The starting binder, a minibinder of 73 residues: MSRRERVARVREKSRRSMEEILREVEEHARRSGPSSPEEVVALFEDLLRKHGPILVGFAPLLAYYLLLRRQAR
The target, a hemerythrin domain-containing protein from Gammaproteobacteria: MSTLADILTHEHRRCDDLFAQAESAVANGDLETARRDFGEFERSMNRHFDFEEQVLFPAIETAMGPGMGPVQVMRLEHDQMRALFCDMALALAAGDKQRYLGLSETLLILMQQHNMKEEHILYRLAGELLGDREQELLTRLGGQ

Let me start with the site. Domains of this family typically fold as a bundle of helices, and the binder lay across helical surface on this one. Its first helix ran past the target's Asp16, Phe19, Ala20 and Glu23 on one side and Leu108, Gln112, Met116 and His120 on the other. Its third helix covered the target's Gln113, Lys117 and Ile121, with Met64, Pro70 and Leu125 nearby. So the site mixed greasy patches with charged residues of both signs. Every structure here was modelled, and every verdict on binding was computed from those models; nothing was measured. The parent, at any point, is the best design so far, and each step was compared with it.

The first step joined p.Val7Ile and p.Leu61Glu. On the binder's first helix, Val7 packed against the target's Asp16, Phe19, Ala20 and Leu108; on the third, Leu61 packed against Pro70 and Ile121. After the two replacements, the binder was predicted to bind more loosely, and the parent stayed. Ile7 kept all of Val7's contacts, while Glu61 lost Ile121 and lay against Gly69, Pro70 and Val73. A charged side chain probably suited that greasy patch poorly, though the pair was never separated.

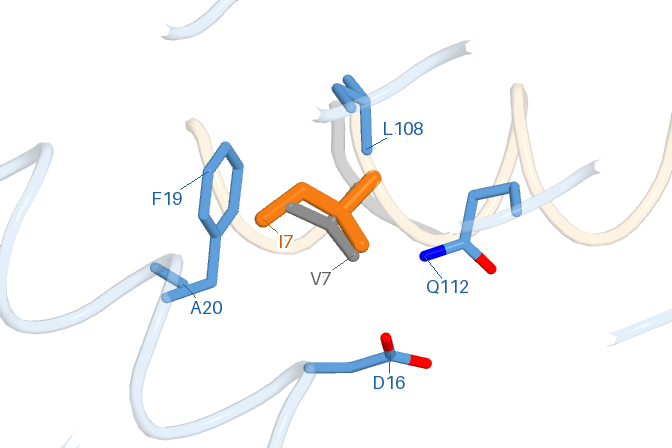
Binder replacement p.Val7Ile in orange over the old side chain in gray, with target residues Asp16, Phe19, Ala20, Leu108 and Gln112 in blue. Dashes in these pictures mark polar contacts in a single prediction; a bond that most other predictions lack is treated as absent in the text.

Next came p.Glu19Leu with p.Ile54Thr. Glu19, on the first helix, only grazed the target's His120. Ile54, on the third, packed on Gln113, and its backbone hydrogen-bonded to Lys117. In terms of predicted binding, the pair was neither a gain nor a loss relative to the parent, which was kept. Leu19 now packed on His120, and Thr54 held both of the old contacts. The backbone bond did not depend on the side chain, which may be why Thr was tolerated.

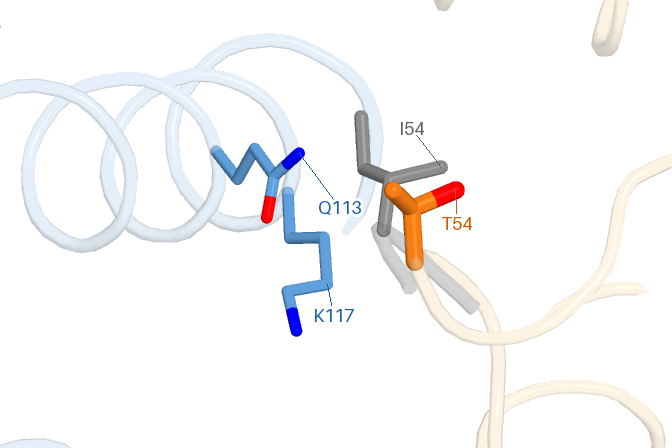
Binder replacement p.Ile54Thr beside the target's Gln113 and Lys117.

Four replacements followed together: p.Arg11Phe, p.Met18Leu, p.Glu19Arg and p.Tyr64His. Arg11 formed a salt bridge with the target's Asp16 and packed on Arg13, Gln112 and Met116, despite sharing a charge with Arg13. Met18 covered Met116, Lys117 and His120; Glu19 skimmed His120; Tyr64 packed on Met64. Relative to the parent, this set made a much poorer binder by prediction, and it was dropped. The model gave no trustworthy placement, so there were no new contacts to read. Phe could not have replaced Arg11's charge pairing, but with four changes at once that is only one possible cause.

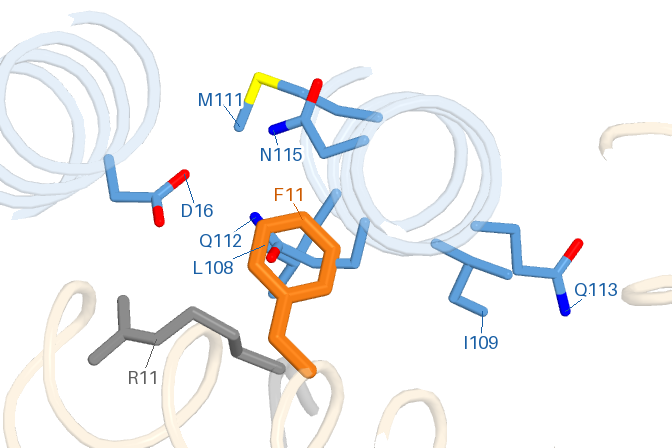
Binder replacement p.Arg11Phe, laid onto the earlier design's pose, near the target's Asp16, Leu108, Ile109, Met111, Gln112, Gln113 and Asn115.

The next step was p.Glu19Asp plus p.Pro53Ser. Glu19 again had only its light touch on the target's His120, and Pro53, on the third helix, grazed Gln113. As for this pair, the binder ended up with predicted binding about as good as before, and the parent stayed. Asp19 still brushed His120, Ser53 had no steady contact, and the binder's Pro60 now packed on the target's Pro70. Asp keeps Glu's charge, so little had changed at 19.

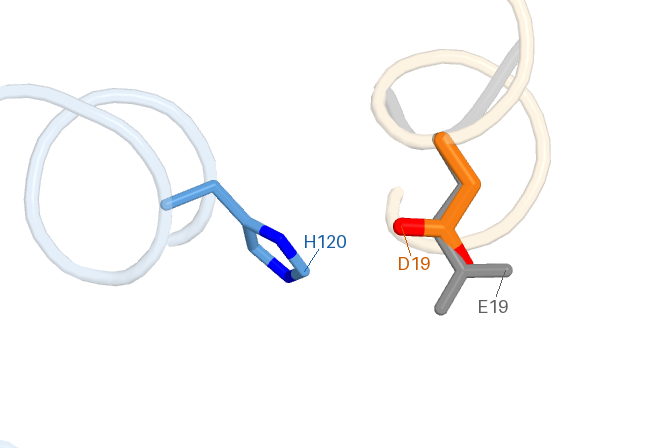
Binder replacement p.Glu19Asp facing the target's His120.

Then p.Arg4Glu was paired with p.Ser32Asp. Arg4, on the first helix, made a salt bridge with the target's Asp17 and packed on Ala20; Ser32, in a loop, touched nothing steadily. After these replacements, the binder was expected to bind as before, and the parent stayed. Glu4 still packed on Ala20, but the salt bridge was gone, as the reversed charge would demand. Asp32 remained off the target. The contacts don't say why losing that bridge cost so little.

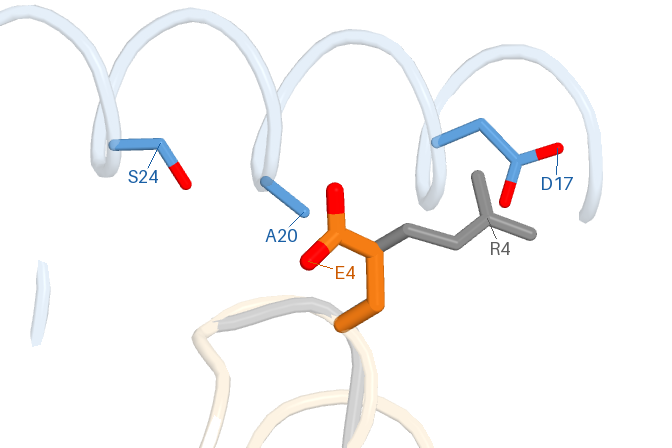
Binder replacement p.Arg4Glu by the target's Asp17, Ala20 and Ser24.

A broader step combined p.Arg3Phe, p.Val10Ser, p.Arg11Asp and p.Phe58Gly. Arg3 had a salt bridge with the target's Glu23 and packed on Ala20, Glu23 and Ser24. Val10 packed on Leu108 and Gln112, Arg11 had its bridge to Asp16, and Phe58, on the third helix, packed on Lys117 and Ile121. In terms of predicted binding, the set was a long step backward from the parent, which stayed in place. The pose shifted. Phe3 packed on Phe19, Ala20, Glu23 and Leu108, but Ser10 kept only Leu108, Asp11 made only slight contacts, and Gly58 just grazed Val73. One likely contributor was Asp11, which put a negative charge where Arg11 had paired with Asp16.

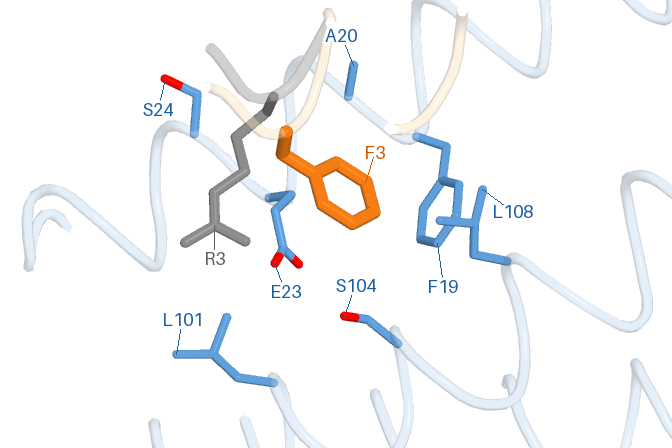
Binder replacement p.Arg3Phe with the target's Phe19, Ala20, Glu23, Ser24, Leu101, Ser104 and Leu108.

Position 58 came back in p.Phe58Ala, alongside p.Ala72Gln. Phe58 still packed on the target's Lys117 and Ile121, and Ala72, near the end of the third helix, had no steady contact. Relative to the parent, the two replacements made a better binder by prediction, so both were carried forward in a new parent. Ala58 kept Lys117 but lost Ile121, and Gln72 lightly touched Glu128. Elsewhere the binder's Ser14 reached Met116 and Pro60 reached Val73, while Ile54 lost its backbone bond to Lys117. These mixed changes don't really explain the gain, and neither replacement can claim it alone.

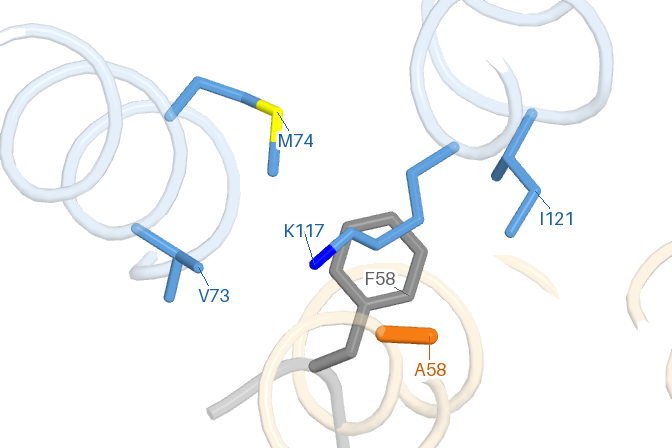
Binder replacement p.Phe58Ala around the target's Val73, Met74, Lys117 and Ile121.

On that new parent, p.Arg15Glu was tried with p.Val41Ala. Arg15, on the first helix, packed on the target's Met116; Val41, on the second, had no steady contact. As for these two, the binder ended up with predicted binding about level with the parent, and they were not kept. Glu15 packed on Met116 and His120 and hydrogen-bonded to His120. Glu19 also packed on His120, but Ser14 let go of Met116. A new polar contact beside a lost one may have roughly balanced out.

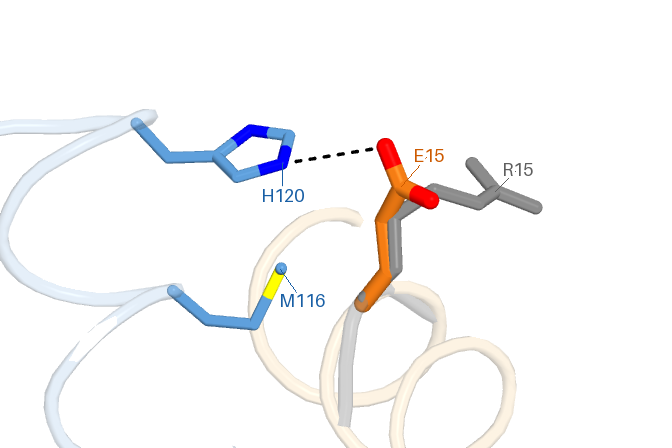
Binder replacement p.Arg15Glu with the target's Met116 and His120.

The step after that put p.Val7Ile together with p.Leu62Gln. Val7 now packed on the target's Asp16, Phe19 and Leu108, and Leu62, on the third helix, packed on Ile121. After the change, the binder was predicted to bind more loosely, and the parent stayed. Ile7 packed well, adding Ala20, but Gln62 had no steady contact. The binder's Arg3, Ser14 and Leu61 each lost a contact too, though Arg6 gained a salt bridge with Glu105. The likely weak spot was a polar side chain where Leu had met a greasy Ile121.

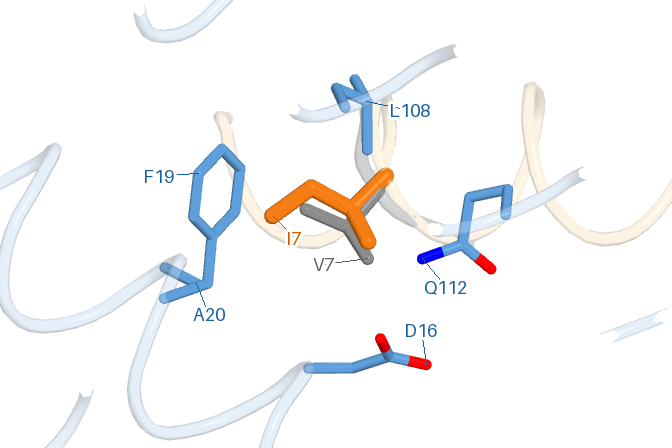
Binder replacement p.Val7Ile, on the newer parent, with the target's Asp16, Phe19, Ala20, Leu108 and Gln112.

Next up were p.Val10Ala and p.Leu61Asn. Val10 packed on the target's Leu108 and Gln112, and Leu61 on Pro70, Ile121 and Leu122. In terms of predicted binding, the pair was a step backward from the parent, which was retained. Ala10 kept Leu108 but not Gln112, and Asn61 had no steady contact at all. Both changes probably gave up greasy contact, so the loss can't be divided between them.

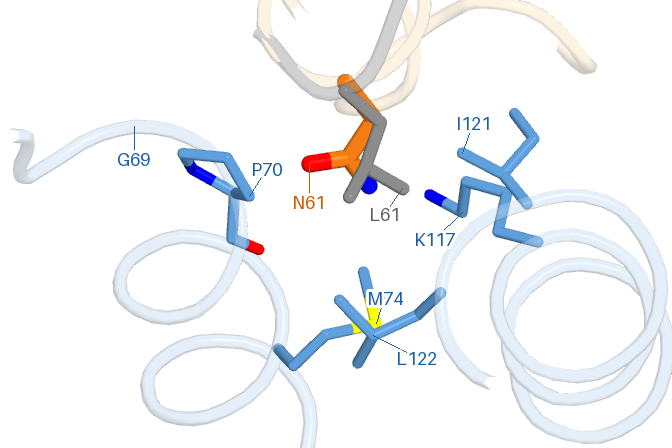
Binder replacement p.Leu61Asn near the target's Gly69, Pro70, Met74, Lys117, Ile121 and Leu122.

Another group of four was p.Arg6Ser, p.Arg11Ile, p.Gly57Arg and p.Pro60Asn. Arg6 made a salt bridge with the target's Glu23 and packed on Leu108, and Arg11 held its bridge to Asp16. Gly57 only grazed Val73, Glu77 and Lys117, while Pro60 packed on Pro70 and Val73. Relative to the parent, the group made a far poorer binder by prediction, and none of it was kept. Again the model could not place the complex with confidence. Two positive charges facing acidic residues were gone, which may have contributed.

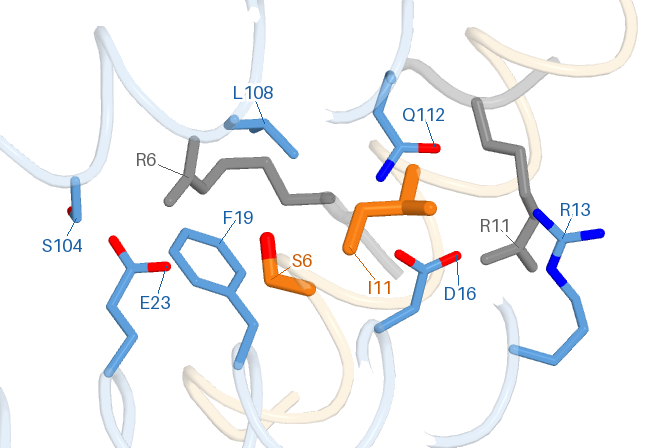
Binder replacements p.Arg11Ile and p.Arg6Ser with the target's Arg13, Asp16, Phe19, Glu23, Ser104, Leu108 and Gln112.

Then came p.Arg15Gln with p.Met18Ser. Arg15 packed on the target's Met116; Met18, one helical turn along, packed on Met116, Lys117, His120 and Ile121. As for this pair, the binder ended up with worse predicted binding, and the parent stayed. Gln15 made only slight contacts, and Ser18 kept His120 alone. Glu19 did pick up His120, and Val56 gained a backbone hydrogen bond to Lys117. A small, polar Ser probably could not cover what Met had covered.

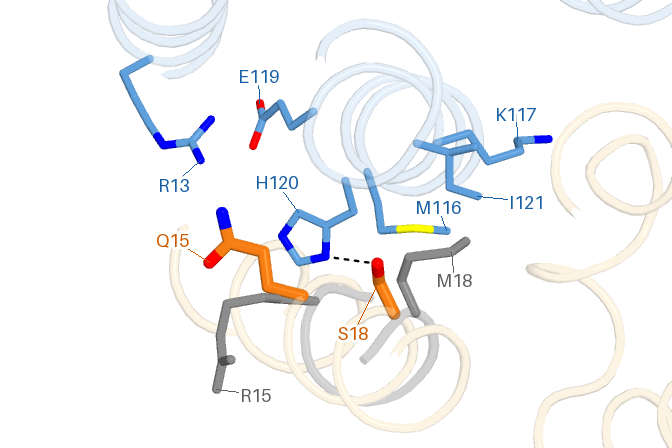
Binder replacements p.Met18Ser and p.Arg15Gln beside the target's Arg13, Met116, Lys117, Glu119, His120 and Ile121.

The following step held p.Arg11Phe, p.Arg15His, p.Leu61Gln and p.Gln72Leu. The old residues had, in turn, the salt bridge to the target's Asp16, packing on Met116, packing on Pro70, Ile121 and Leu122, and a light touch on Glu128. After these four, the binder was predicted to bind much more loosely, and the parent stayed. No reliable placement came out, so the new contacts are unknown. Losing both Arg11's charge and Leu61's greasy surface was a plausible part of it.

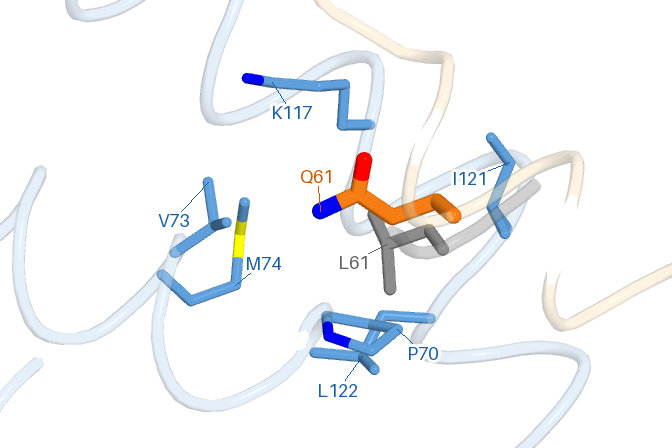
Binder replacement p.Leu61Gln among the target's Pro70, Val73, Met74, Lys117, Ile121 and Leu122.

Arg11 changed again in p.Arg11Pro, this time with p.Tyr65Leu. Arg11 had the same bridge to the target's Asp16 and packing on Arg13, Gln112 and Met116; Tyr65, on the third helix, grazed Leu125. In terms of predicted binding, the pair was a large step backward from the parent, which stayed. Pro11 kept only Gln112, although Leu65 did pack on Leu125. Pro also tends to disturb a helix, and that, with the lost charge, probably hurt.

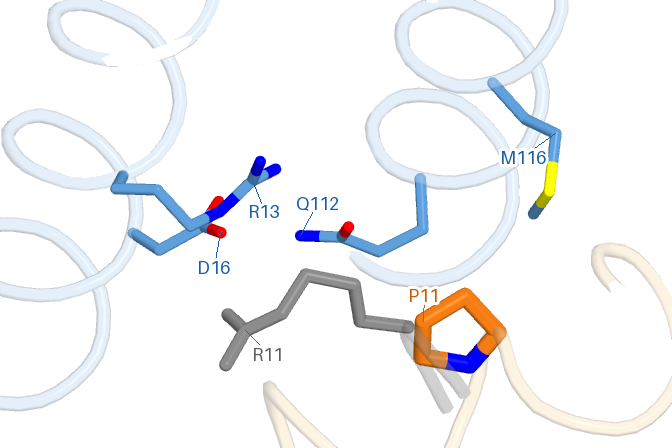
Binder replacement p.Arg11Pro near the target's Arg13, Asp16, Gln112 and Met116.

Four more replacements arrived as p.Arg3Ser, p.Arg15Glu, p.Ile54Leu and p.Gly57Thr. Arg3 bridged to the target's Glu23 and packed on Ala20, Glu23 and Ser24. Arg15 packed on Met116, Ile54 on Gln113, and Gly57 grazed Val73, Glu77 and Lys117. Relative to the parent, the set made a better binder by prediction, and all four were carried forward. Ser3 hydrogen-bonded to Glu23 and Ser24, Glu15 to His120, and Thr57 to Lys117, on which Leu54 also packed. These added polar contacts may have helped. Since p.Arg15Glu had come out level beside p.Val41Ala, it is not an obvious sole cause, but the credit remains shared.

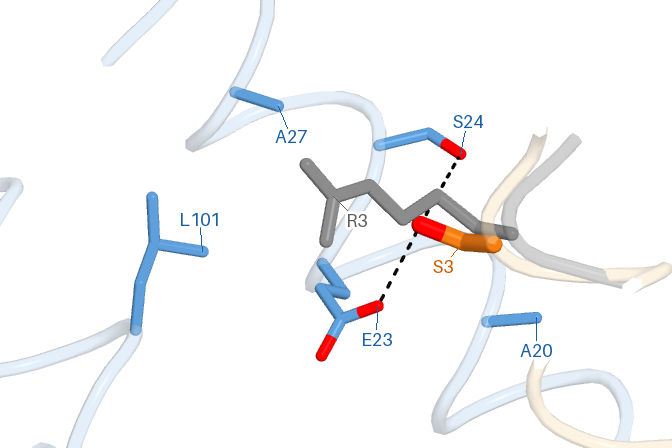
Binder replacement p.Arg3Ser with the target's Ala20, Glu23, Ser24, Ala27 and Leu101.

From there, p.Val10Met went in with p.Tyr64Trp. Val10 packed on the target's Leu108, Ile109 and Gln112, and Tyr64 on Met64, Met68, Leu125 and Leu129. As for these replacements, the binder ended up with predicted binding about as good as before, so the parent stayed. Met10 kept every contact. Trp64 swapped Met68 for Ile60, Pro70 and Leu122, and the binder's Arg69 gained a salt bridge with Glu128. Both new side chains were still greasy, which fits their being tolerated, though the extra contacts brought no predicted gain.

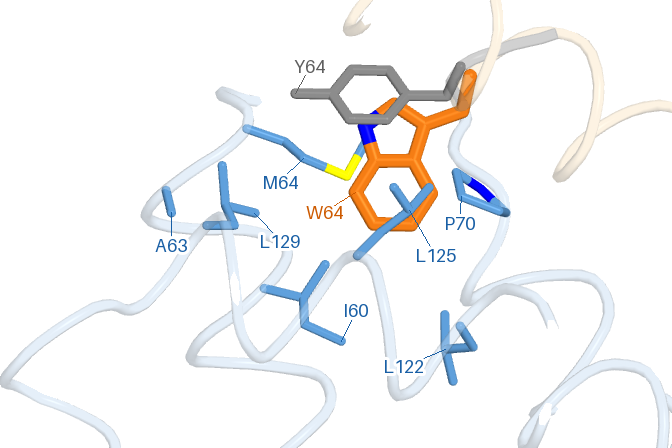
Binder replacement p.Tyr64Trp with the target's Ile60, Ala63, Met64, Pro70, Leu122, Leu125 and Leu129.

Next, p.Leu54Phe met p.Leu61Lys. Leu54 packed on the target's Gln113 and Lys117, and Leu61 on Pro70, Ile121 and Leu122. After the pair, the binder was predicted to bind more loosely, and the parent stayed. The pose shifted: Phe54 reached Glu77, Leu110, Gln113 and His114, but Lys61 kept only Pro70, and Thr57 lost its hydrogen bond to Lys117. A charged Lys was probably a poor match for Ile121 and Leu122; whether Phe54 also did harm is open.

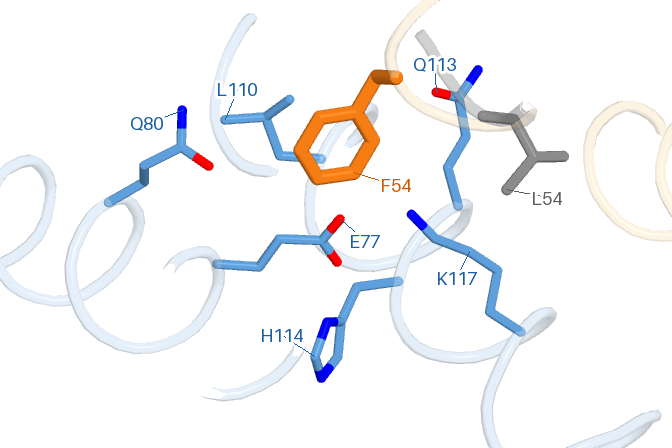
Binder replacement p.Leu54Phe, with the old binder laid onto the new pose, near the target's Glu77, Gln80, Leu110, Gln113, His114 and Lys117.

Then p.Arg6Asn, p.Leu54Val, p.Ala58Val and p.Leu68Val were made together. Arg6 bridged to the target's Glu23 and packed on Leu108; Leu54 packed on Gln113 and Lys117; Ala58 packed on Lys117; Leu68 grazed Leu125, Glu128 and Leu129. In terms of predicted binding, the set was a step backward from the parent, which was kept. Asn6 merely grazed Leu108, Val54 lost its packing on Lys117, and Val68 had no steady contact, while Val58 added Pro70. Asn carries no charge to pair with Glu23, a likely part of the loss.

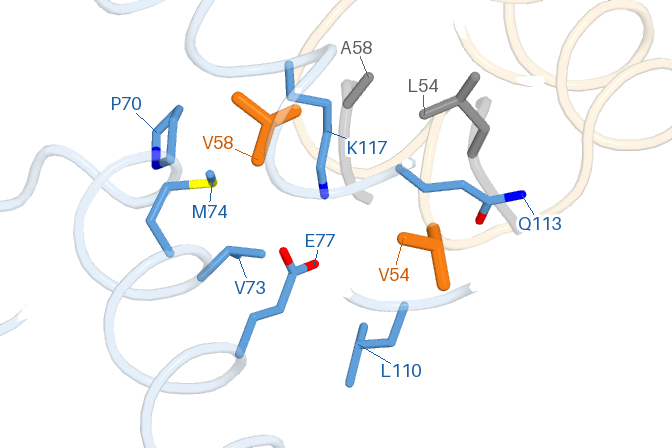
Binder replacements p.Leu54Val and p.Ala58Val around the target's Pro70, Val73, Met74, Glu77, Leu110, Gln113 and Lys117.

One more step paired p.Leu61Gln with p.Leu68Met. Leu61 packed on the target's Pro70, Ile121 and Leu122, and Leu68 grazed Leu125, Glu128 and Leu129. Relative to the parent, the two made a poorer binder by prediction, and they were not kept. The pose shifted, Gln61 barely reached Pro70, Met68 had no steady contact, and Thr57 lost Lys117. Polar Gln probably could not replace Leu's greasy contact, though Met68 may share the blame.

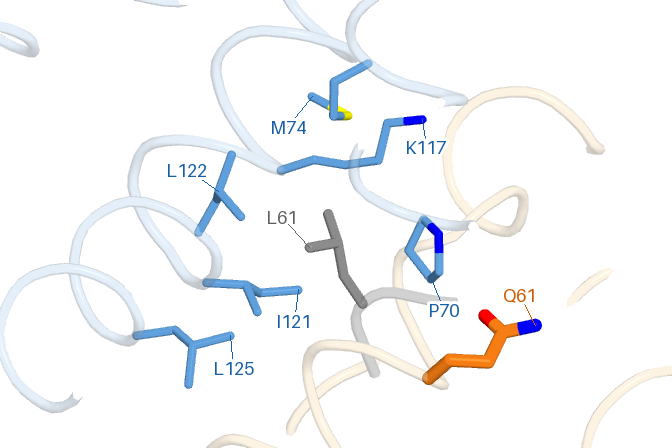
Binder replacement p.Leu61Gln, on the later parent, with the target's Pro70, Met74, Lys117, Ile121, Leu122 and Leu125.

That left the parent from the p.Arg3Ser, p.Arg15Glu, p.Ile54Leu and p.Gly57Thr step as the overall best, also carrying p.Phe58Ala and p.Ala72Gln. It was predicted to bind better than the starting design.

The best design: MSSRERVARVREKSERSMEEILREVEEHARRSGPSSPEEVVALFEDLLRKHGPLLVTAAPLLAYYLLLRRQQR

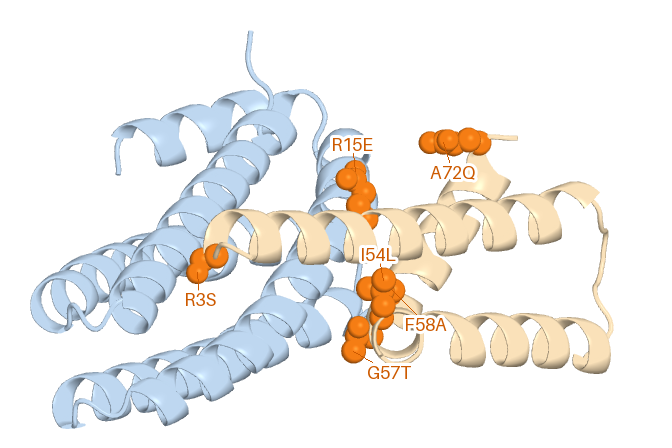
The whole complex, target in pale blue and binder in pale orange, with side chains that differ from the start shown as orange spheres.

So what does this target want from a binder? On the third helix, the predictions favor a greasy residue at 61, against Pro70, Ile121 and Leu122. Glu, Asn, Gln and Lys there all sat in weaker designs, though always in company. Leu62, against Ile121, points the same way on a single trial. At 64, a large aromatic is favored: Trp held level with Tyr, while His appeared only in a failed group. Ala at 58 and Leu at 54 belong to the best design; Val at both, and Phe at 54, came only in weaker sets.

On the first helix, the predictions favor keeping Arg11 opposite Asp16. Phe, Asp, Ile and Pro all came with large losses, never alone. Arg6, facing Glu23, looks worth keeping for the same reason, with the same doubt. Position 10 wants a greasy side chain of some size: Met held level, while Ala and Ser sat in weaker designs. Met18 is best left to cover Met116 and His120.

Small or polar partners seem welcome around the rim: Ser3 by Glu23 and Ser24, Glu15 by His120, Thr57 by Lys117. Positions 4 and 19 look forgiving, since Glu at 4, and Leu or Asp at 19, changed little. Above all, avoid putting polar or charged side chains against the Ile121 patch, and avoid giving up the positive charge that faces Asp16.